# Fitting a minibinder to a NusA-like factor

How can a small protein cover oily side chains without stranding the charged groups beside them? That is the problem at this site on the NusA-like transcription termination signal-binding factor from Candidatus Woesearchaeota, where methionines and aromatic rings lie among acidic and basic residues. All structures and binding outcomes here are computer predictions, not measurements.

Target sequence: MVAMVKITYTQELMGTMALFDRVTHVSLKDCFEDKNQLLTFVVDAQDIGRAIGKQAVCVKRLEQLLKRKVRVLGFHADVREFVKYVIYPLQVAVIELENGILYLKDEDRKTKSLLIGRNAQNLRNTEATIQRFFPEITEVKVE

Starting binder, a 64-residue helical protein: SPEARRRGERLLARAEARGLVAALIIAVYRELARRGLADSEEAKKQTYTLVEIAMLFLQFVDEQ

Folding the sequences together gives this model.
């Protein structure tokens, strides 16, 4: 049984979202800490460049002010396109969706190993990130 | 396909609703800063409650 993802905005996270707005002036879709405790700002995919800034100036400023690593993630309404942003800079040859399962298919063993990560940590993180926006996705598989 | 388009439209609407909650948070925090209340724990707690209600409403509508 797949538990529904519960979304909560703590006071600290809300303040962080306000800071992102002041630094970037880019419309924010969401903000959360992923399963690897990476602070993640979600914007429309078309706005990624503006949110990062020239030579990553906005990201660097956010990291300086927050004293932690941050990530800018592009949103796309098609989960097969969205996962490309989630796994970036990794790429896979084929992405298929079937019966609520998102398949990431590639022949390269190194790519598949990096997608899964130690103790499946990266795969579970990718899965949780996808499920936050696409609760219909019950599993992500690397094949 | 028409089914894929309708699914895409529902998912986009959900994302837009999430973005509206983010905009609400930002607008409230901007106003708190303007009023000199950026460090007010009472104002932050009230904002948290407002956002939780908005999230519950959006979740309820999505499930219907």

Each variant is made from the best design so far, called the template, and succeeds it only if predicted to bind better. Residues belong to the binder unless marked as the target's.

## Leu11Lys and Ile26Met

Following Leu11Lys and Ile26Met, how does predicted binding compare with the template's?

Result: It is far worse, with no reliable bound structure. In the template, Leu11 in helix 1 rests against target Phe134, and Ile26 in helix 2 against target Asp21. Lysine brings charge to an oily contact, while methionine trades a compact branch for a flexible chain. Either could be responsible.

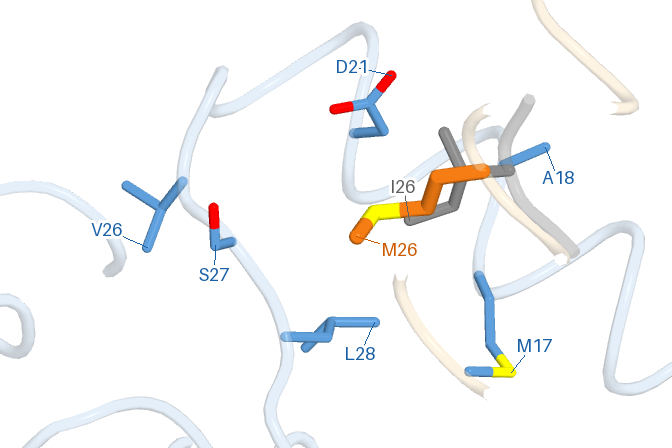
Ile26Met near target Met17, Ala18 and Asp21, with the old side chain gray, the new one orange and target residues blue. Only one of the repeated predictions is pictured each time, with dashes for its possible hydrogen bonds; the text counts only contacts that most of the models share.

## Tyr29Leu and Thr47Phe

If Tyr29Leu and Thr47Phe were the only differences from the template, would predicted binding stay the same?

Result: No, it falls steeply, and the binder's placement becomes uncertain. Tyr29 in helix 2 lies across target Met14, Gly15 and Ala18, and the loop residue Thr47 also meets that methionine. Leucine may cover too little, or phenylalanine may crowd the loop.

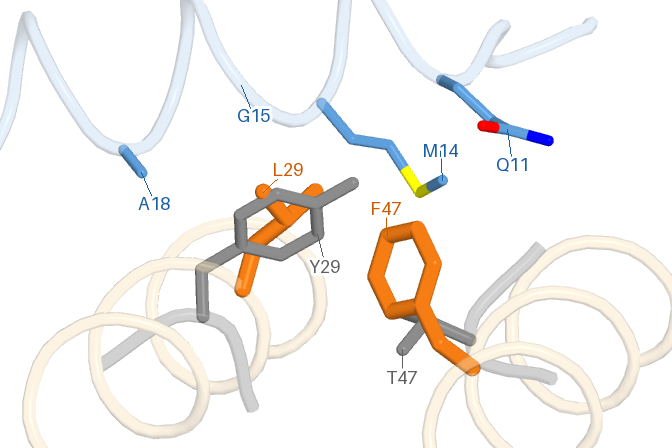
Tyr29Leu and Thr47Phe overlaid on the template's pose, near target Gln11, Met14 and Ala18.

## Lys44Thr and Tyr48Trp

Would you keep or drop the variant with Lys44Thr and Tyr48Trp?

Result: Drop it; predicted binding suffers. Lys44 in helix 3 leans on target Gln11, which the shorter threonine scarcely reaches. The loop residue Tyr48 covers target Tyr9, Thr10 and Met14, whereas tryptophan only grazes that tyrosine. Val21 and Val51 also lose target Tyr9, and gains along helix 1 apparently cannot compensate.

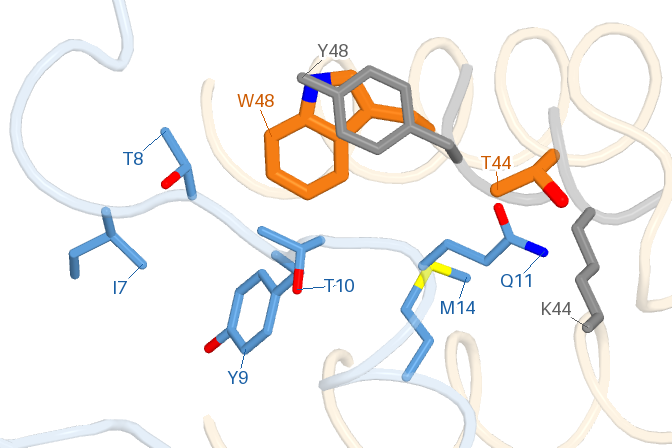
Tyr48Trp and Lys44Thr beside target Tyr9, Thr10, Gln11 and Met14.

## Tyr29His and Val51Leu

May I ask whether Tyr29His with Val51Leu is bad news for predicted binding?

Result: Yes, the variant is predicted to bind less well. Histidine's smaller ring keeps target Met14 and Ala18 but misses target Gly15. In helix 4, Val51 touches target Tyr9 and Met14, while leucine retains only the methionine. Tyr48 also slips off target Tyr9, so poorer coverage of that ring may contribute.

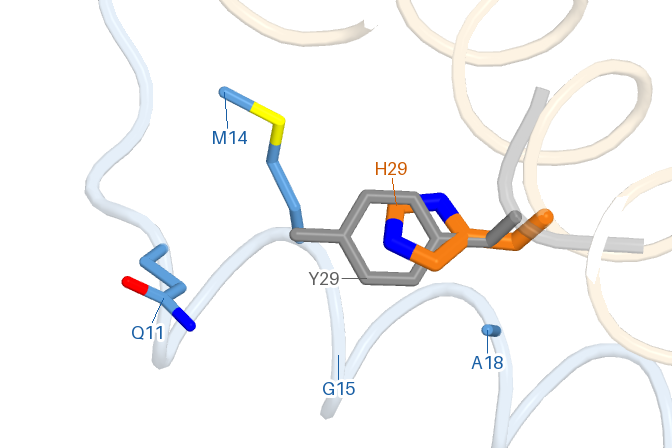
Tyr29His beside target Met14, Gly15 and Ala18.

## Arg7Met and Arg30Ala

How does the binder fare after Arg7Met and Arg30Ala?

Result: Predicted binding is much weaker, and no convincing complex emerges. Arg7 in helix 1 has no stable target partner, but Arg30 in helix 2 forms a salt bridge with target Asp21. Alanine cannot pair with that charge, making it the likelier cause, though it is not tested alone.

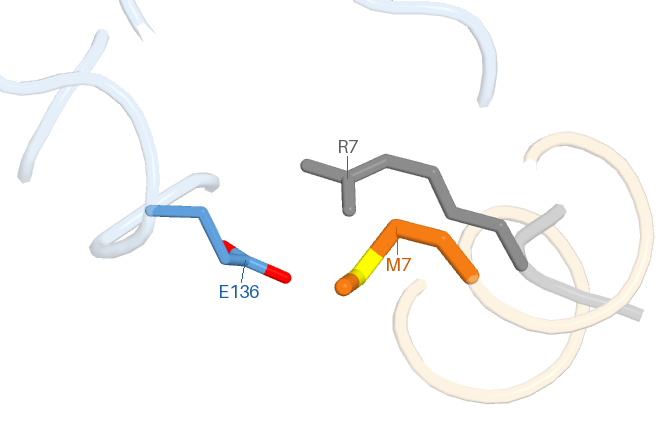
Arg7Met overlaid on the template's pose, near target Glu136.

## Arg18Leu and Glu52Val

With only Arg18Leu and Glu52Val changed, would predicted binding hold steady?

Result: No, it drops sharply, leaving no trustworthy pose. Arg18 in helix 1 touches target Ile7, forms a salt bridge with target Asp30 and, despite their like charges, hydrogen-bonds to the backbone of target Arg132. Leucine can supply neither polar interaction. Glu52 in helix 4 merely brushes target Thr8 and Tyr9, so probably has less to lose.

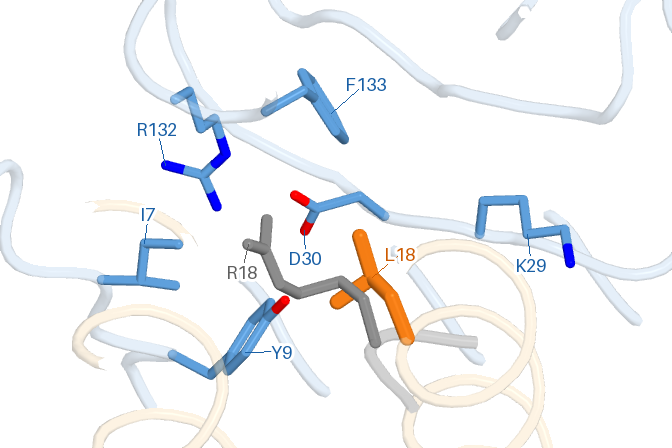
Arg18Leu overlaid on the template's pose, near target Ile7, Asp30 and Arg132.

## Arg18Trp and Arg30Tyr

Should the variant with Arg18Trp and Arg30Tyr be kept or dropped?

Result: Drop it; predicted binding is far poorer and the binding mode unresolved. Both rings can donate hydrogen bonds, but neither is positively charged. Losing the salt bridges to target Asp30 and Asp21 together is a plausible explanation.

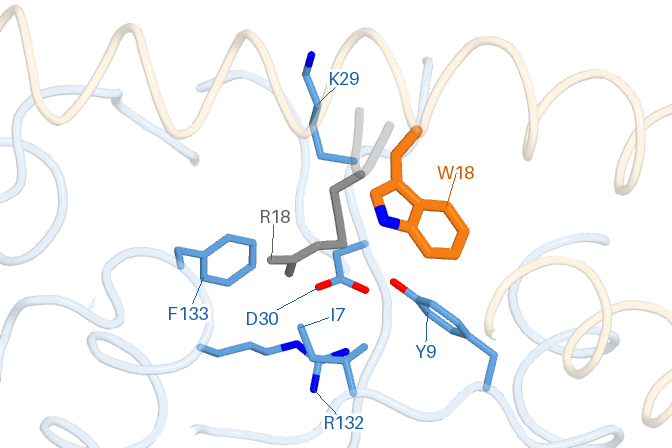
Arg18Trp overlaid on the template's pose, near target Ile7, Asp30 and Arg132.

## Arg30Ile and Tyr48Leu

Do Arg30Ile and Tyr48Leu spell bad news for predicted binding?

Result: Yes, the predicted loss is large, and the binder finds no definite position. Isoleucine offers target Asp21 no countercharge, while leucine lacks the flat ring that spans target Tyr9, Thr10 and Met14. Hydrophobicity alone does not seem enough.

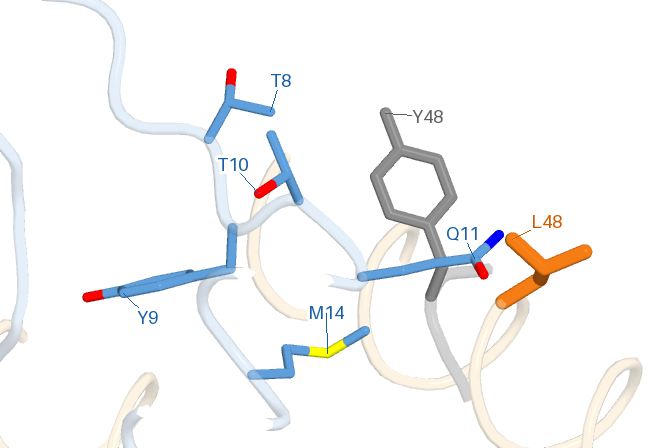
Tyr48Leu overlaid on the template's pose, near target Tyr9, Thr10 and Met14.

## Arg18Met and Ile26Asn

Following Arg18Met and Ile26Asn, where does the binder stand against the template?

Result: Its predicted binding is far worse, without a dependable pose. Methionine approaches arginine's length but has no charge for target Asp30. Asparagine puts a polar amide where isoleucine presents hydrocarbon to the target. Both could hurt.

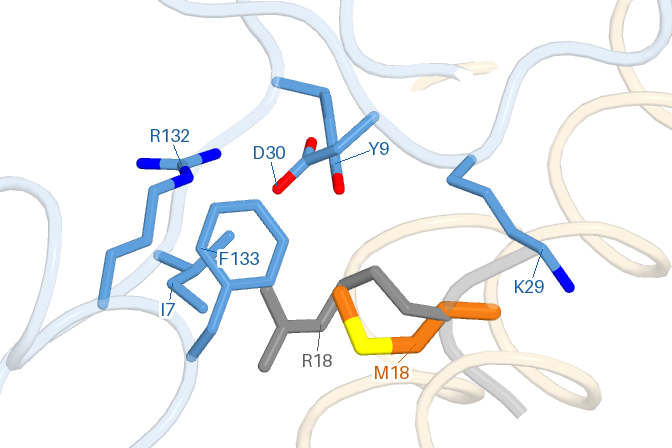
Arg18Met overlaid on the template's pose, near target Ile7, Asp30 and Arg132.

## Arg14Asn and Ile26Phe

If Arg14Asn and Ile26Phe were the sole changes, would predicted binding be unaffected?

Result: No, it declines greatly, and the docking is uncertain. Arg14 in helix 1 lies against target Pro135 and pairs with target Glu136, a salt bridge that short, neutral asparagine cannot make. Phenylalanine may also be too bulky for isoleucine's place.

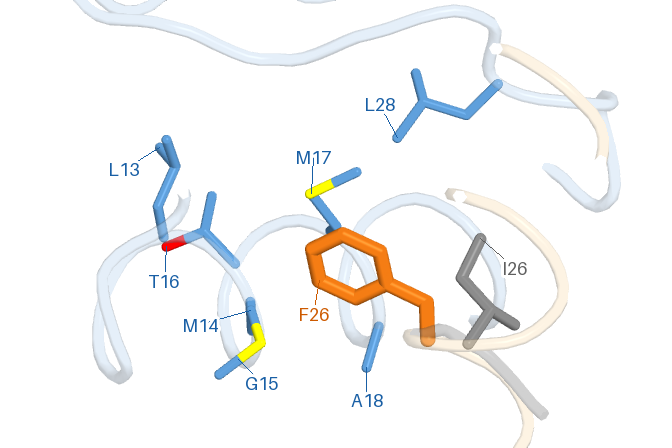
Ile26Phe overlaid on the template's pose, near target Met17, Ala18 and Leu28.

## Ala22Asn and Tyr29Trp

Would you keep the variant carrying Ala22Asn and Tyr29Trp?

Result: Drop it; predicted binding deteriorates badly, with no well-defined complex. Ala22 in helix 2 sets its methyl group against target Leu28, where a larger, polar amide may fit poorly. Tryptophan remains aromatic but may not lie as tyrosine does over target Gly15 and Ala18.

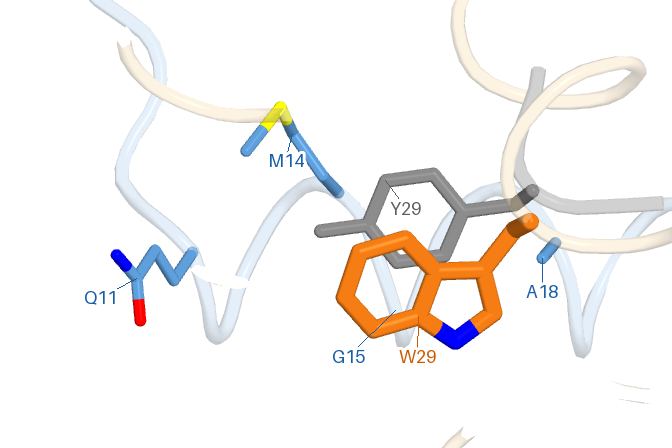
Tyr29Trp beside target Met14, Gly15 and Ala18.

## Arg18Tyr and Ile26His

Is Arg18Tyr with Ile26His unwelcome news for the binder?

Result: Yes, predicted binding is much worse and the pose unreliable. Tyrosine's hydroxyl cannot reproduce the charge pairing with target Asp30, and histidine puts a polar ring in isoleucine's spot beside target Asp21. Every Arg18 replacement so far fares poorly, though always alongside another change.

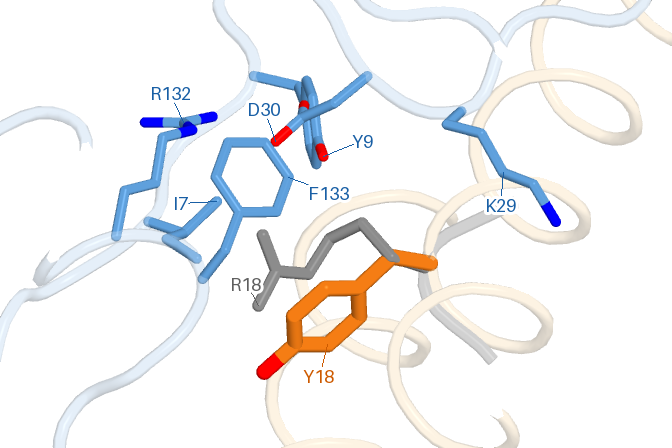
Arg18Tyr overlaid on the template's pose, near target Ile7, Asp30 and Arg132.

## Ile26Phe and Tyr29Leu

After Ile26Phe and Tyr29Leu, how does predicted binding compare?

Result: It is far weaker, and no credible arrangement appears. The pair effectively moves an aromatic ring one turn along helix 2, possibly crowding the area by target Asp21 while uncovering target Gly15. Similar composition does not guarantee a similar fit.

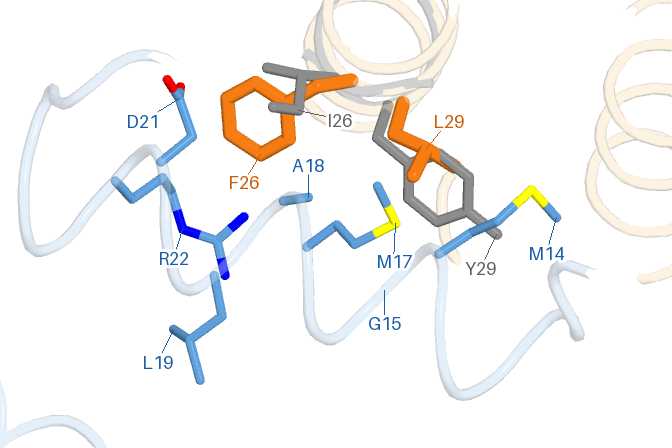
Ile26Phe and Tyr29Leu overlaid on the template's pose, near target Met14, Ala18 and Asp21.

## Leu11Met and Tyr29Asn

Would predicted binding stay level with just Leu11Met and Tyr29Asn?

Result: No, it falls a long way, and the binder's position is in doubt. Methionine preserves an oily partner for target Phe134. Asparagine is the more drastic replacement, removing the ring over target Met14, Gly15 and Ala18, and is therefore the stronger suspect.

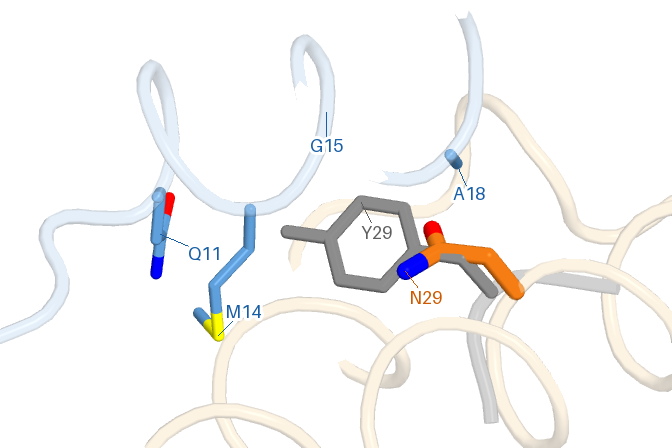
Tyr29Asn beside target Met14, Gly15 and Ala18.

## Leu12Phe and Ile26Val

Would you keep or drop the variant with Leu12Phe and Ile26Val?

Result: Keep it; predicted binding improves, and it becomes the template. Valine retains isoleucine's branching next to the backbone and its contact with target Asp21. In helix 1, Leu12 touches target Ala77, but phenylalanine finds no lasting partner. A new backbone hydrogen bond joins Gly19 to target Lys29 and may help, although the side-chain contacts do not explain the gain.

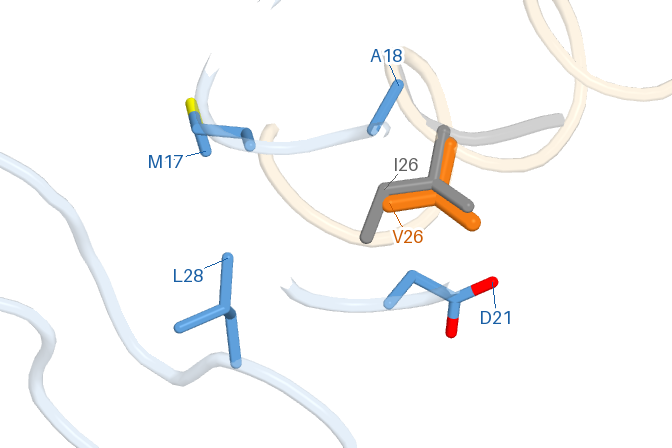
Ile26Val beside target Met17, Ala18, Asp21 and Leu28.

## Val26Lys and Lys45Asn

Might Val26Lys and Lys45Asn be bad news for predicted binding?

Result: Yes, it worsens greatly, with no secure pose. Lysine might seem a natural partner for target Asp21, but Arg30 already fills that role in the starting design, and a long, charged chain may not fit valine's space. Lys45 in helix 3 only skims target Gln11, so its replacement probably matters less.

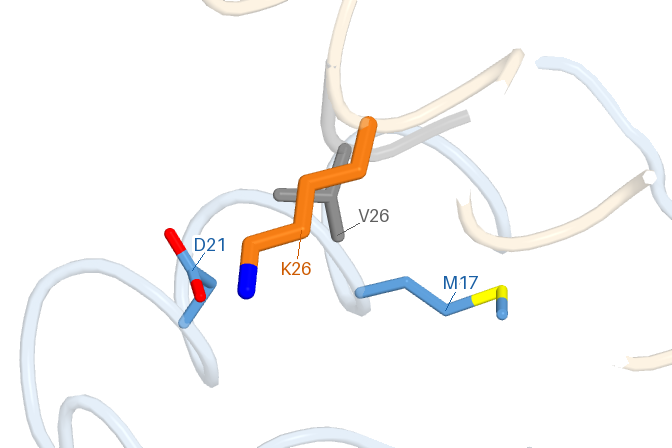
Val26Lys overlaid on the template's pose, near target Met17 and Asp21.

## Leu32Met and Ala33Val

Following Leu32Met and Ala33Val, how does the binder compare with the template?

Result: It is predicted to bind better and becomes the new template. Neither original residue, both in helix 2, has a consistent target contact. Met32 now reaches target Gln11 and Met14, perhaps through its longer, flexible chain, while Val33 still has no steady partner.

The binder also shifts. Arg14 leaves target Pro135, Arg18 stops resting on target Ile7 and Asp30, Leu11 meets target Ala77 and Asp78, and Arg7 nears the like-charged target Arg80. The gain cannot be assigned to methionine alone.

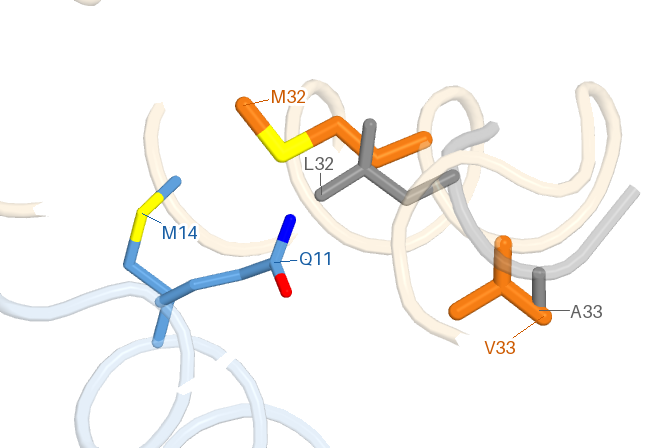
Leu32Met and Ala33Val near target Gln11 and Met14, with the old binder overlaid on the new pose.

## Val26Ile and Thr47Ser

If Val26Ile and Thr47Ser were the only differences from the template, would predicted binding stay the same?

Result: No, it rises, and both replacements are carried forward. In the shifted pose, Val26 touches target Met17 and Ala18; isoleucine's extra carbon extends the contact to target Asp21. Thr47 rests against target Thr8, whereas the smaller serine hydrogen-bonds to it. Arg7 also moves away from target Arg80, and Leu11 leaves target Ala77 and Asp78. Fuller packing, the hydrogen bond and reduced repulsion may all contribute.

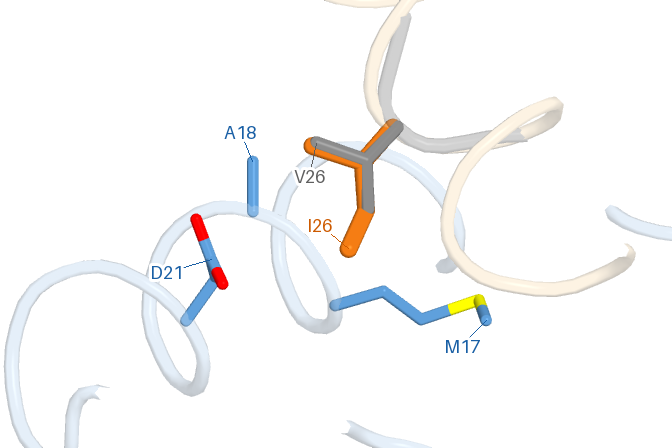
Val26Ile beside target Met17, Ala18 and Asp21.

## The resulting design

The best design overall carries Leu12Phe, Leu32Met, Ala33Val and Thr47Ser, with Ile26 restored. It is predicted to bind far better than the start, through a confidently modelled interface.

Final sequence: SPEARRRGERLFARAEARGLVAALIIAVYREMVRRGLADSEEAKKQSYTLVEIAMLFLQFVDEQ

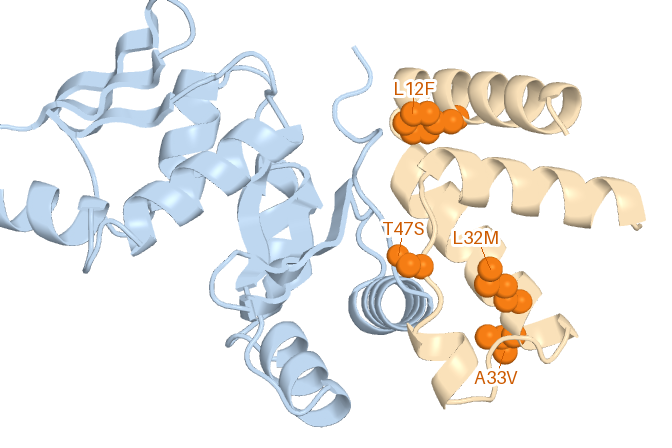
The whole final complex, with the target pale blue, the binder pale orange and side chains that differ from the start as orange spheres.

## What this target wants

The predictions favor hydrophobic cover for target Tyr9, Met14 and Met17. Helix 2 supplies much of it through Ile25, Ile26, Val28, Tyr29 and Met32, joined by Tyr48, Leu50 and Ile53. Phe12 and Glu16 finish against target Val2.

Because replacements come in pairs, individual preferences remain inferences. The predictions favor tyrosine at binder positions 29 and 48, isoleucine or valine at 26, a small residue at 22 facing target Leu28, and methionine at 32. Around that core they favor Arg30 paired with target Asp21 and a small hydroxyl side chain at 47 for target Thr8. Backbone hydrogen bonds from Leu37, Lys44, Gln46 and Tyr48 secure target Tyr9, Gln11 and Glu12.

They argue against rings, long chains or polar groups at binder position 26, bulk at 47, and replacing Tyr29, Tyr48 or Arg30. Arg18 appears important in the starting pose but is absent from the final contacts, so its value may depend on how the binder sits.